A tryptophan sits on the strands of this pentapeptide repeat-containing protein from Dietzia, offering a broad aromatic ring on a face otherwise rich in acids and arginines. The binder is a 65-residue minibinder with two helices. All structures here are computed, and every change in binding reflects how a prediction model rates the interface, not a measurement.

Target: MARTTPTKPPVIKALTLGDLKDADAVELGAGGDYMDLGFSGADISGLDLVGANFDGCELSGMTADGAKLSDIRAVDTRITGVNAPTLNLAGSSLDTVVFEGCRFGAIDMVEASLRSVRFTECKIEWINLRGSHLRDVEFVGCKLGEFDLADSRLSRVRFGECAVTELDLARSELSHVDLRGLEVFAVRNAADLAGATMSAEQVAQMAEVFAAHLGIHIEN

Starting binder: MSEKERELEILFEQFRKERDELDKDLDERYKNGSSVSEIDEFQREHHKAFSELFKEFFKIIRDFF

This is the structural model for those sequences.
């Protein structure tokens, strides 16, 4: 017997960093292993960090335009005040990671794996999360432009006080995806919202989107 | 709108068109009942193609700012 349950919130592990040793960004390189280190105030634009590992780290106040962070693994890591017109995080694995006050123009996170991740007060103009796996992810106070989650699996994802210009969920599996805290200006295909949780007010606000999907002509 | 804004809009529309063409083939494979393994393999190739399109587009757009 199947039971209908209320939408479950994400389970986000509290991120508590101990005393971090200050480290110079010059130490950063591809495949590096970084544990209990704080990096602050550096310009790492264009830097090759492919396959780097961060455990218990803080990256703060950095400029990272075009930084290559594909295939990184980050665990118990805080990322604060990072600015990057473009950023490559393709294939990254993030577990218990917090992004705070970051600004990204375009961030490539294709086929990324996010577990227990929170984005707080971030502005992201375009994010590619195609083929990603999001489990226990939360966005709070974020402004998102083009939010591409096609071909993804989402479990327990929530938004609080967020806005998105266009949302793409094509071919995605949604389990406990709570959109009630997300103002959505456009969705690429209304049918792709199947499985998401919305308030009655949100559904009413999106009536024209649903009408267009159904082929209903609206004439004034 | 300025000429620069008009050029950017044309580029965004071109990107969306190319994106839609890439997505169309994958959507059809889902609809036509391809095997799970065939869909998974094609999907990985599709994501690689899309990521390259995504990266090339943003290189172009950056030159406008």
């Amino acid at each position: 017997m199947a039971r209908t349950t209320p939408t479950k919130p994400p389970v986000i592990k509290a991120l508590t960093l101990g005393d971090l040793k200050d480290a110079d960004a010059v130490e950063l390189g591809a495949g590096g292993d970084y544990m209990d280190l704080g990096f602050s105030g550096a310009d790492i634009s264009g830097l090759d960090l492919v396959g780097a590992n961060f455990d218990g780290c803080e990256l703060s106040g950095m400029t990272a335009d075009g930084a290559k962070l594909s295939d990184i693994r980050a665990v118990d890591t805080r990322i604060t005040g990072v600015n990057a017109p473009t950023l490559n995080l393709a294939g990254s694995s993030l577990d218990t990671v917090v992004f705070e006050g970051c600004r990204f123009g375009a961030i490539d996170m294709v086929e990324a794996s996010l577990r227990s991740v929170r984005f707080t007060e971030c502005k992201i103009e375009w994010i590619n999360l195609r083929g990603s796996h999001l489990r226990d992810v939360e966005f709070v106070g974020c402004k998102l432009g083009e939010f591409d989650l096609a071909d993804s699996r989402l479990s327990r994802v929530r938004f609080g006080e967020c806005a998105v210009t266009e949302l793409d969920l094509a071919r995605s599996e949604l389990s406990h995806v709570d959109l009630r805290g997300l103002e959505v200006f456009a969705v690429r295909n209304a049918a792709d919202l199947a499985g998401a949780t919305m308030s009655a007010e949100q559904v009413a606000q999106m009536a024209e989107v649903f009408a267009a999907h159904l082929g209903i002509h609206i004439e004034n | 709108m300025s000429e620069k804004e008009r050029e950017l809009e044309i580029l965004f529309e071109q990107f969306r068109k190319e994106r839609d063409e890439l997505d169309k083939d994958l959507d059809e494979r889902y609809k036509n009942g391809s095997s799970v393994s065939e869909i998974d393999e094609f999907q990985r190739e599709h994501h690689k193609a899309f990521s390259e399109l995504f990266k090339e587009f943003f290189k172009i757009i950056r030159d406008f700012f």

That tryptophan is the target's W126, and the binder's F12, F15, F54, F57 and F58 start out gathered around it. Nearby, the binder's D20, D23 and D27 pair with target arginines. Each design modifies the template, meaning the best binder so far.

## Design 1: positions 12, 23, 44 and 47

F12W/D23E/R44V/H47V ranks worse and has no reliable pose. In the template, H47 on helix 2 hydrogen bonds to the target's E111 and D151, which valine cannot do. That is a plausible cost, but the enlarged ring beside the target's W126 or the longer acid facing its R130 and R188 could also matter.

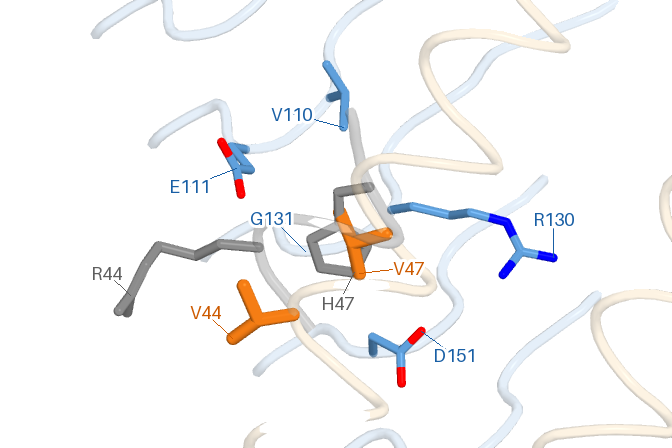
H47V and R44V near the target's V110, E111, R130 and D151, with old side chains in gray, new ones in orange and target residues in blue. These views use one predicted model apiece and draw its polar contacts as dashes; only those that persist from model to model count as bonds in the text.

## Design 2: position 44

R44N leaves the ranking about where it was. The arginine on helix 2 only grazes the target's E111, and asparagine finds no lasting partner, so there seems to be little to lose here. The template stays.

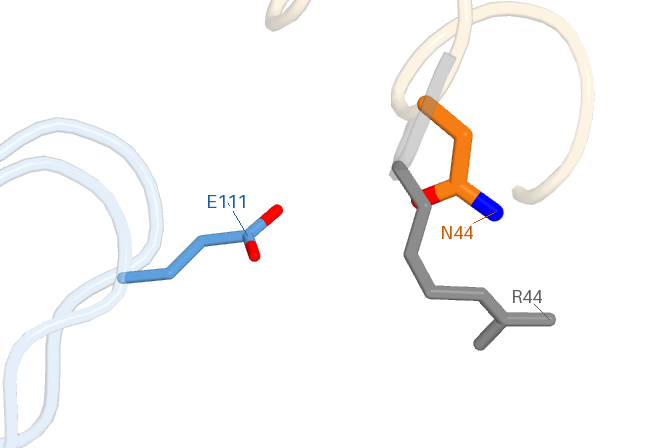
R44N beside the target's E111.

## Design 3: position 27

D27E is computed to be roughly neutral and is not kept. Either acid on helix 1 forms a salt bridge with the target's R171, whose flexible side chain can presumably accommodate the extra length.

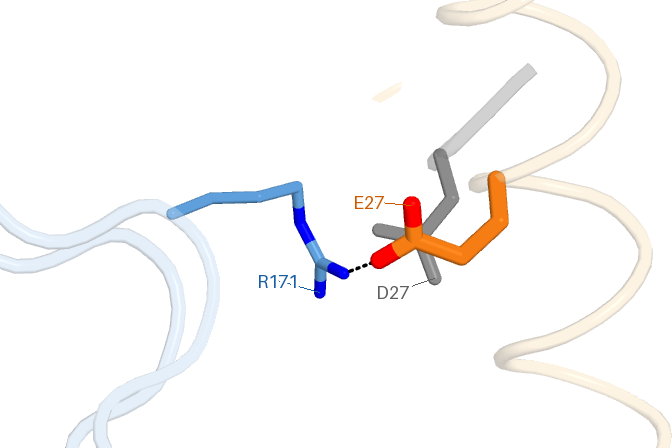
D27E and the target's R171.

## Design 4: positions 50, 53, 61 and 62

F50H/L53A/I61Y/R62E brings a large predicted gain and becomes the template. All of these lie on helix 2. F50 rested on the target's N128 and R130, and the smaller, polar histidine keeps the R130 contact. Y61 reaches the target's G105 and A106, where isoleucine had no stable partner. E62 gives up the arginine's salt bridge with the target's D65 for a hydrogen bond to T86.

Position 53 makes no consistent target contact either way. The helix appears to engage more of the target near its end, though this design alone cannot divide the credit.

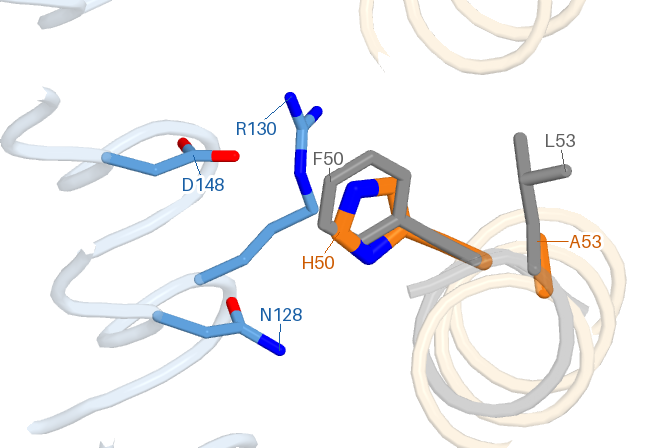
F50H and L53A with the target's N128, R130 and D148.

## Design 5: positions 54, 57, 58 and 62

F54L/F57A/F58N/E62K ranks far worse, with no dependable pose. The template's F54 and F57 lean on the target's W126, while F58 covers its T86, L87, N88, A106 and D108. Stripping out these rings probably removes much of the buried surface, although the charge reversal at 62 may contribute.

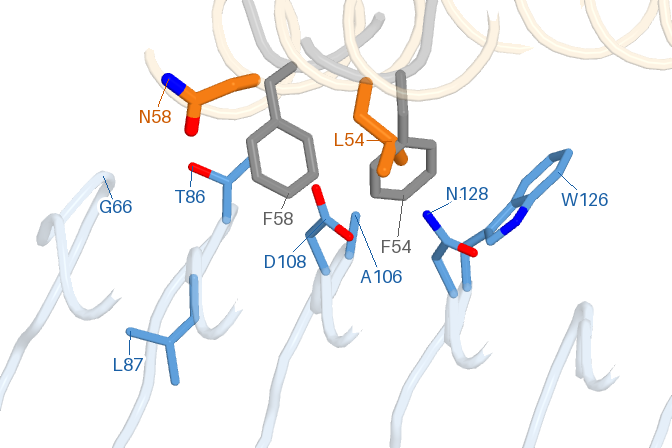
F58N and F54L, laid onto the earlier design's pose, near the target's T86, L87, A106, D108, W126 and N128.

## Design 6: position 51

S51K is computed to be favorable and is carried forward. Serine on helix 2 only brushes the target's V110, whereas lysine is long enough to form a salt bridge with E111. That pairing likely explains the gain, which comes even as the binder's D23 loses its bridges to the target's R130 and R171.

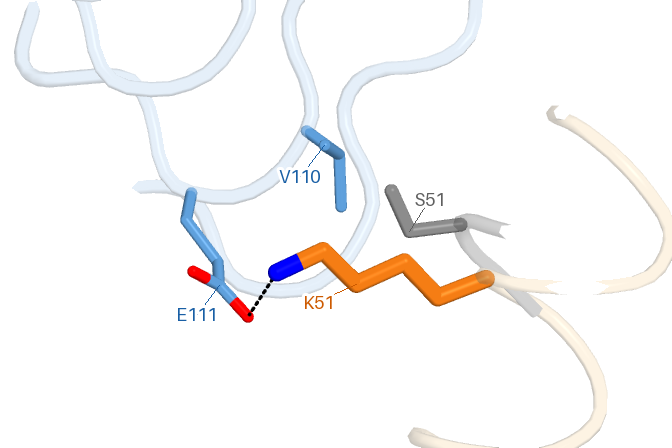
S51K with the target's V110 and E111.

## Design 7: position 58

With F58M, the ranking hardly moves, and phenylalanine stays. Methionine still lies against the target's T86, N88 and D108 but lets go of L87 and A106. A sizeable nonpolar side chain may be enough here, with or without a ring.

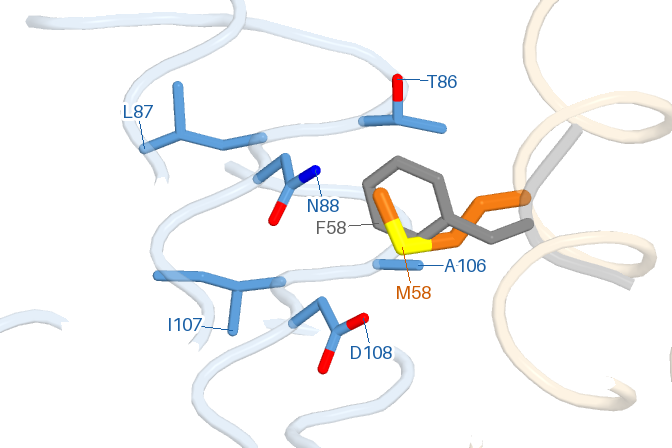
F58M against the target's T86, L87, N88, A106, I107 and D108.

## Design 8: position 12

F12E yields a predicted gain and joins the template. Phenylalanine on helix 1 touched the target's E125 and W126. Glutamate stays against W126 and adds a hydrogen bond to it. Tryptophan's ring NH can donate such a bond, which may be why an acid suits this spot. The binder's E62 also regains its hydrogen bond to the target's T86.

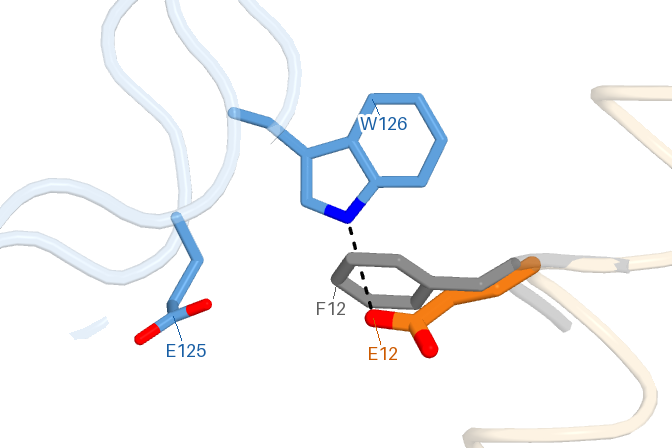
F12E beside the target's E125 and W126.

## Design 9: position 63

D63A makes no appreciable difference to the prediction and is set aside. Neither side chain at this end of helix 2 holds a contact with the target.

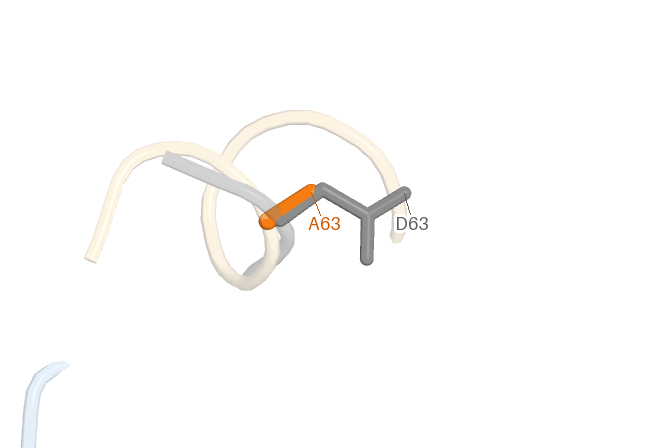
D63A, with no target residue close enough to be drawn.

## Design 10: positions 12, 16, 50 and 61

E12H/R16P/H50Y/Y61F produces a large predicted loss and no trustworthy pose. The template's R16 lies on the target's W126 and pairs with E146. Proline removes that charge and tends to break helices, making it a natural suspect. However, the residues that hydrogen bond to the target's W126 and R130 change too, and Y61 loses its hydroxyl.

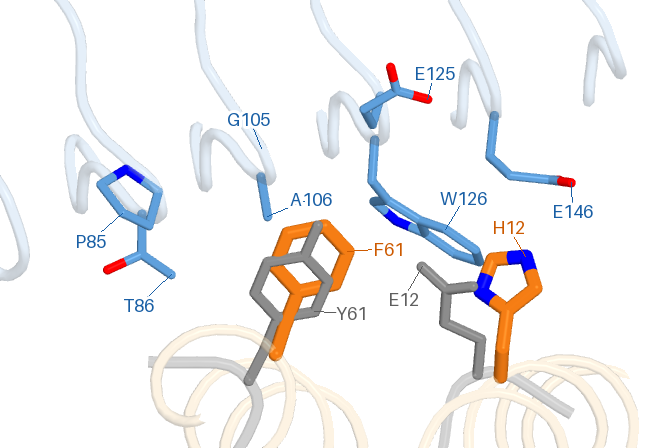
Y61F and E12H near the target's G105, A106, E125, W126 and E146.

## Design 11: positions 20, 43, 54 and 57

D20N/Q43E/F54I/F57V is computed to be strongly unfavorable, and its placement is uncertain. D20 gives up the charge that paired with the target's R188, while Q43, beside the target's R171, becomes an acid. F54 covered the target's D108 and N128, and F57 met W126. Their smaller, β-branched replacements probably fill that space poorly and suit a helix less well, though no substitution is isolated.

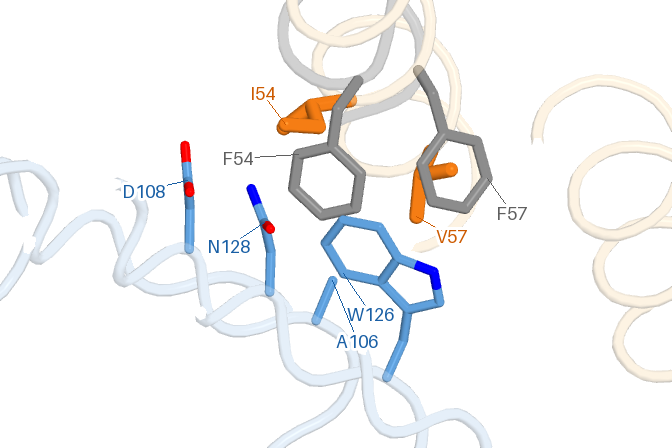
F54I and F57V near the target's A106, D108, W126 and N128.

## Design 12: position 60

I60E ranks far worse, and the model no longer settles on a pose. I60 on helix 2 has no persistent target contact, so the contacts do not explain this. One possibility is that it supports the binder's own hydrophobic packing, where a charge would be disruptive.

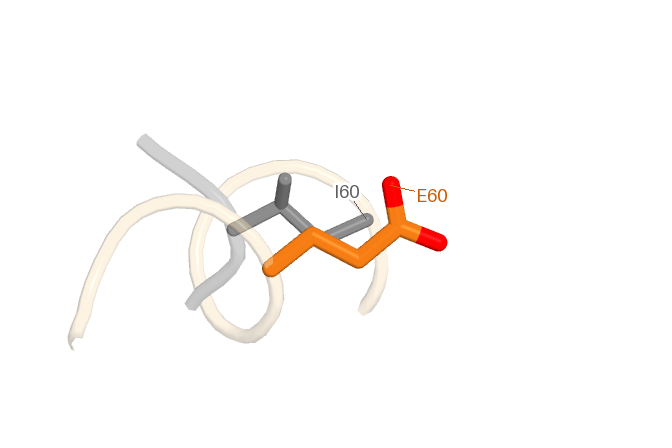
I60E laid onto the earlier design's pose, with no target residue close enough to be drawn.

## Design 13: positions 12, 15, 19 and 26

For E12V/F15G/R19K/L26S, the predicted loss is large and the pose unreliable. These helix 1 substitutions remove E12's hydrogen bond and F15's ring from the target's W126, and shrink the leucine that rests on its R171. Lysine keeps R19's charge but may not span the target's E146 and E166 as arginine does. Glycine could also loosen the helix.

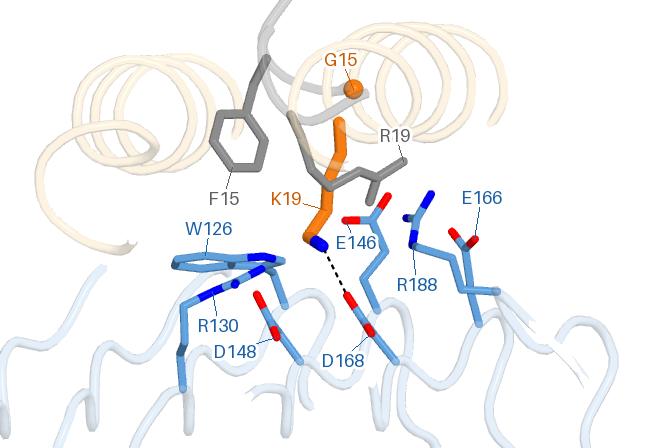
R19K and F15G near the target's W126, E146, E166 and R188.

## Design 14: positions 16, 19, 47 and 61

R16P/R19K/H47R/Y61F also ranks far worse, without a convincing pose. Proline again interrupts helix 1, and both arginines that paired with the target's E146 are replaced. H47, which hydrogen bonded to the target's E111, becomes a positive residue next to its R130. Any of these could hurt, and the effect of Y61F cannot be separated from theirs.

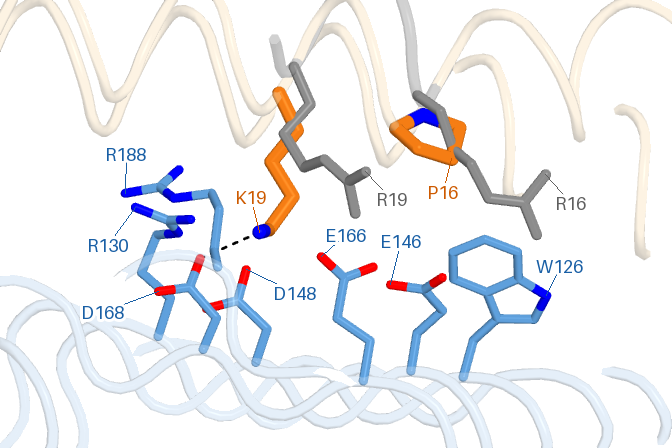
R19K and R16P near the target's W126, E146, E166 and R188.

## Design 15: position 50

H50F, which restores the starting residue, is a large predicted loss. Phenylalanine still rests on the target's R130 but cannot make histidine's hydrogen bond to it. The binder's E62 also loses its bond to the target's T86. This reversal suggests that histidine contributed to the gain in design 4, probably through its polar ring.

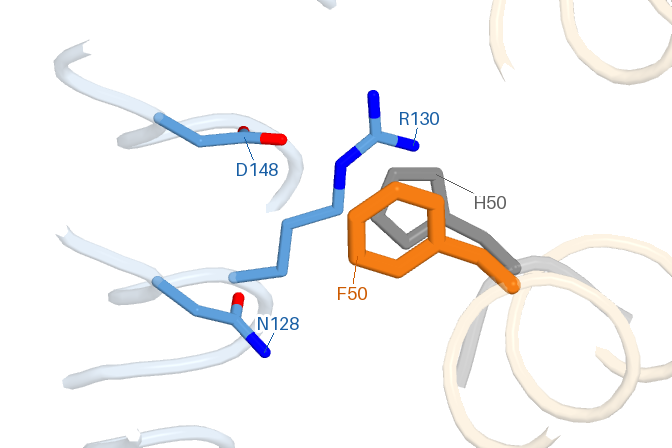
H50F with the target's N128, R130 and D148.

## Design 16: position 46

H46Y is computed to be highly unfavorable. Histidine on helix 2 only skims the target's R130 and R171, while tyrosine hydrogen bonds to R130 and presses against R171. These added contacts do not account for the result. The larger ring may shift the helix, which would fit the loss of the bond between the binder's E62 and the target's T86.

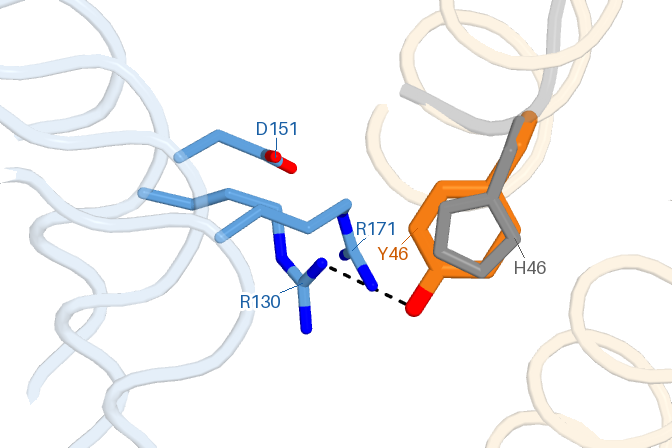
H46Y among the target's R130, D151 and R171.

## What this target wants

The best binder overall is design 8, carrying F12E/F50H/S51K/L53A/I61Y/R62E. It ranks far better than the start, and its interface is predicted with confidence.

Final binder: MSEKERELEILEEQFRKERDELDKDLDERYKNGSSVSEIDEFQREHHKAHKEAFKEFFKIYEDFF

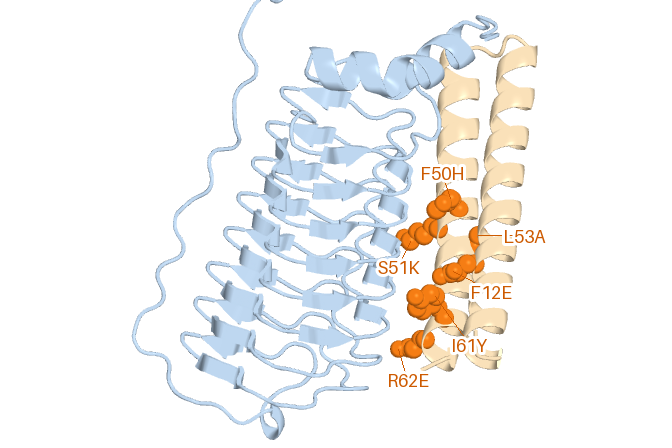
The whole final complex, with the target in pale blue, the binder in pale orange and side chains that differ from the start as orange spheres.

The predictions favor surrounding the target's W126 with the binder's F15, R16, F57 and Y61, plus a hydrogen-bonding glutamate at 12. The binder's F54 and F58 cover the neighboring strands, with methionine tolerated at 58, and its E62 meets the target's T86.

On the charged part of the site, the clearest preferences are histidine at binder position 50 for the target's R130 and lysine at 51 for its E111. The modelled interface also uses the binder's H47 against E111, R16 and R19 against the target's E146 or E166, and D20 and D23 against its R188, though none of these is tested alone.

The predictions argue against phenylalanine at 50, tyrosine at 46 and an acid at 60, even though that last position makes no steady contact with the target. On the weaker evidence of combined substitutions, they also favor keeping proline and glycine out of helix 1 and leaving the rings at 54 and 57 intact.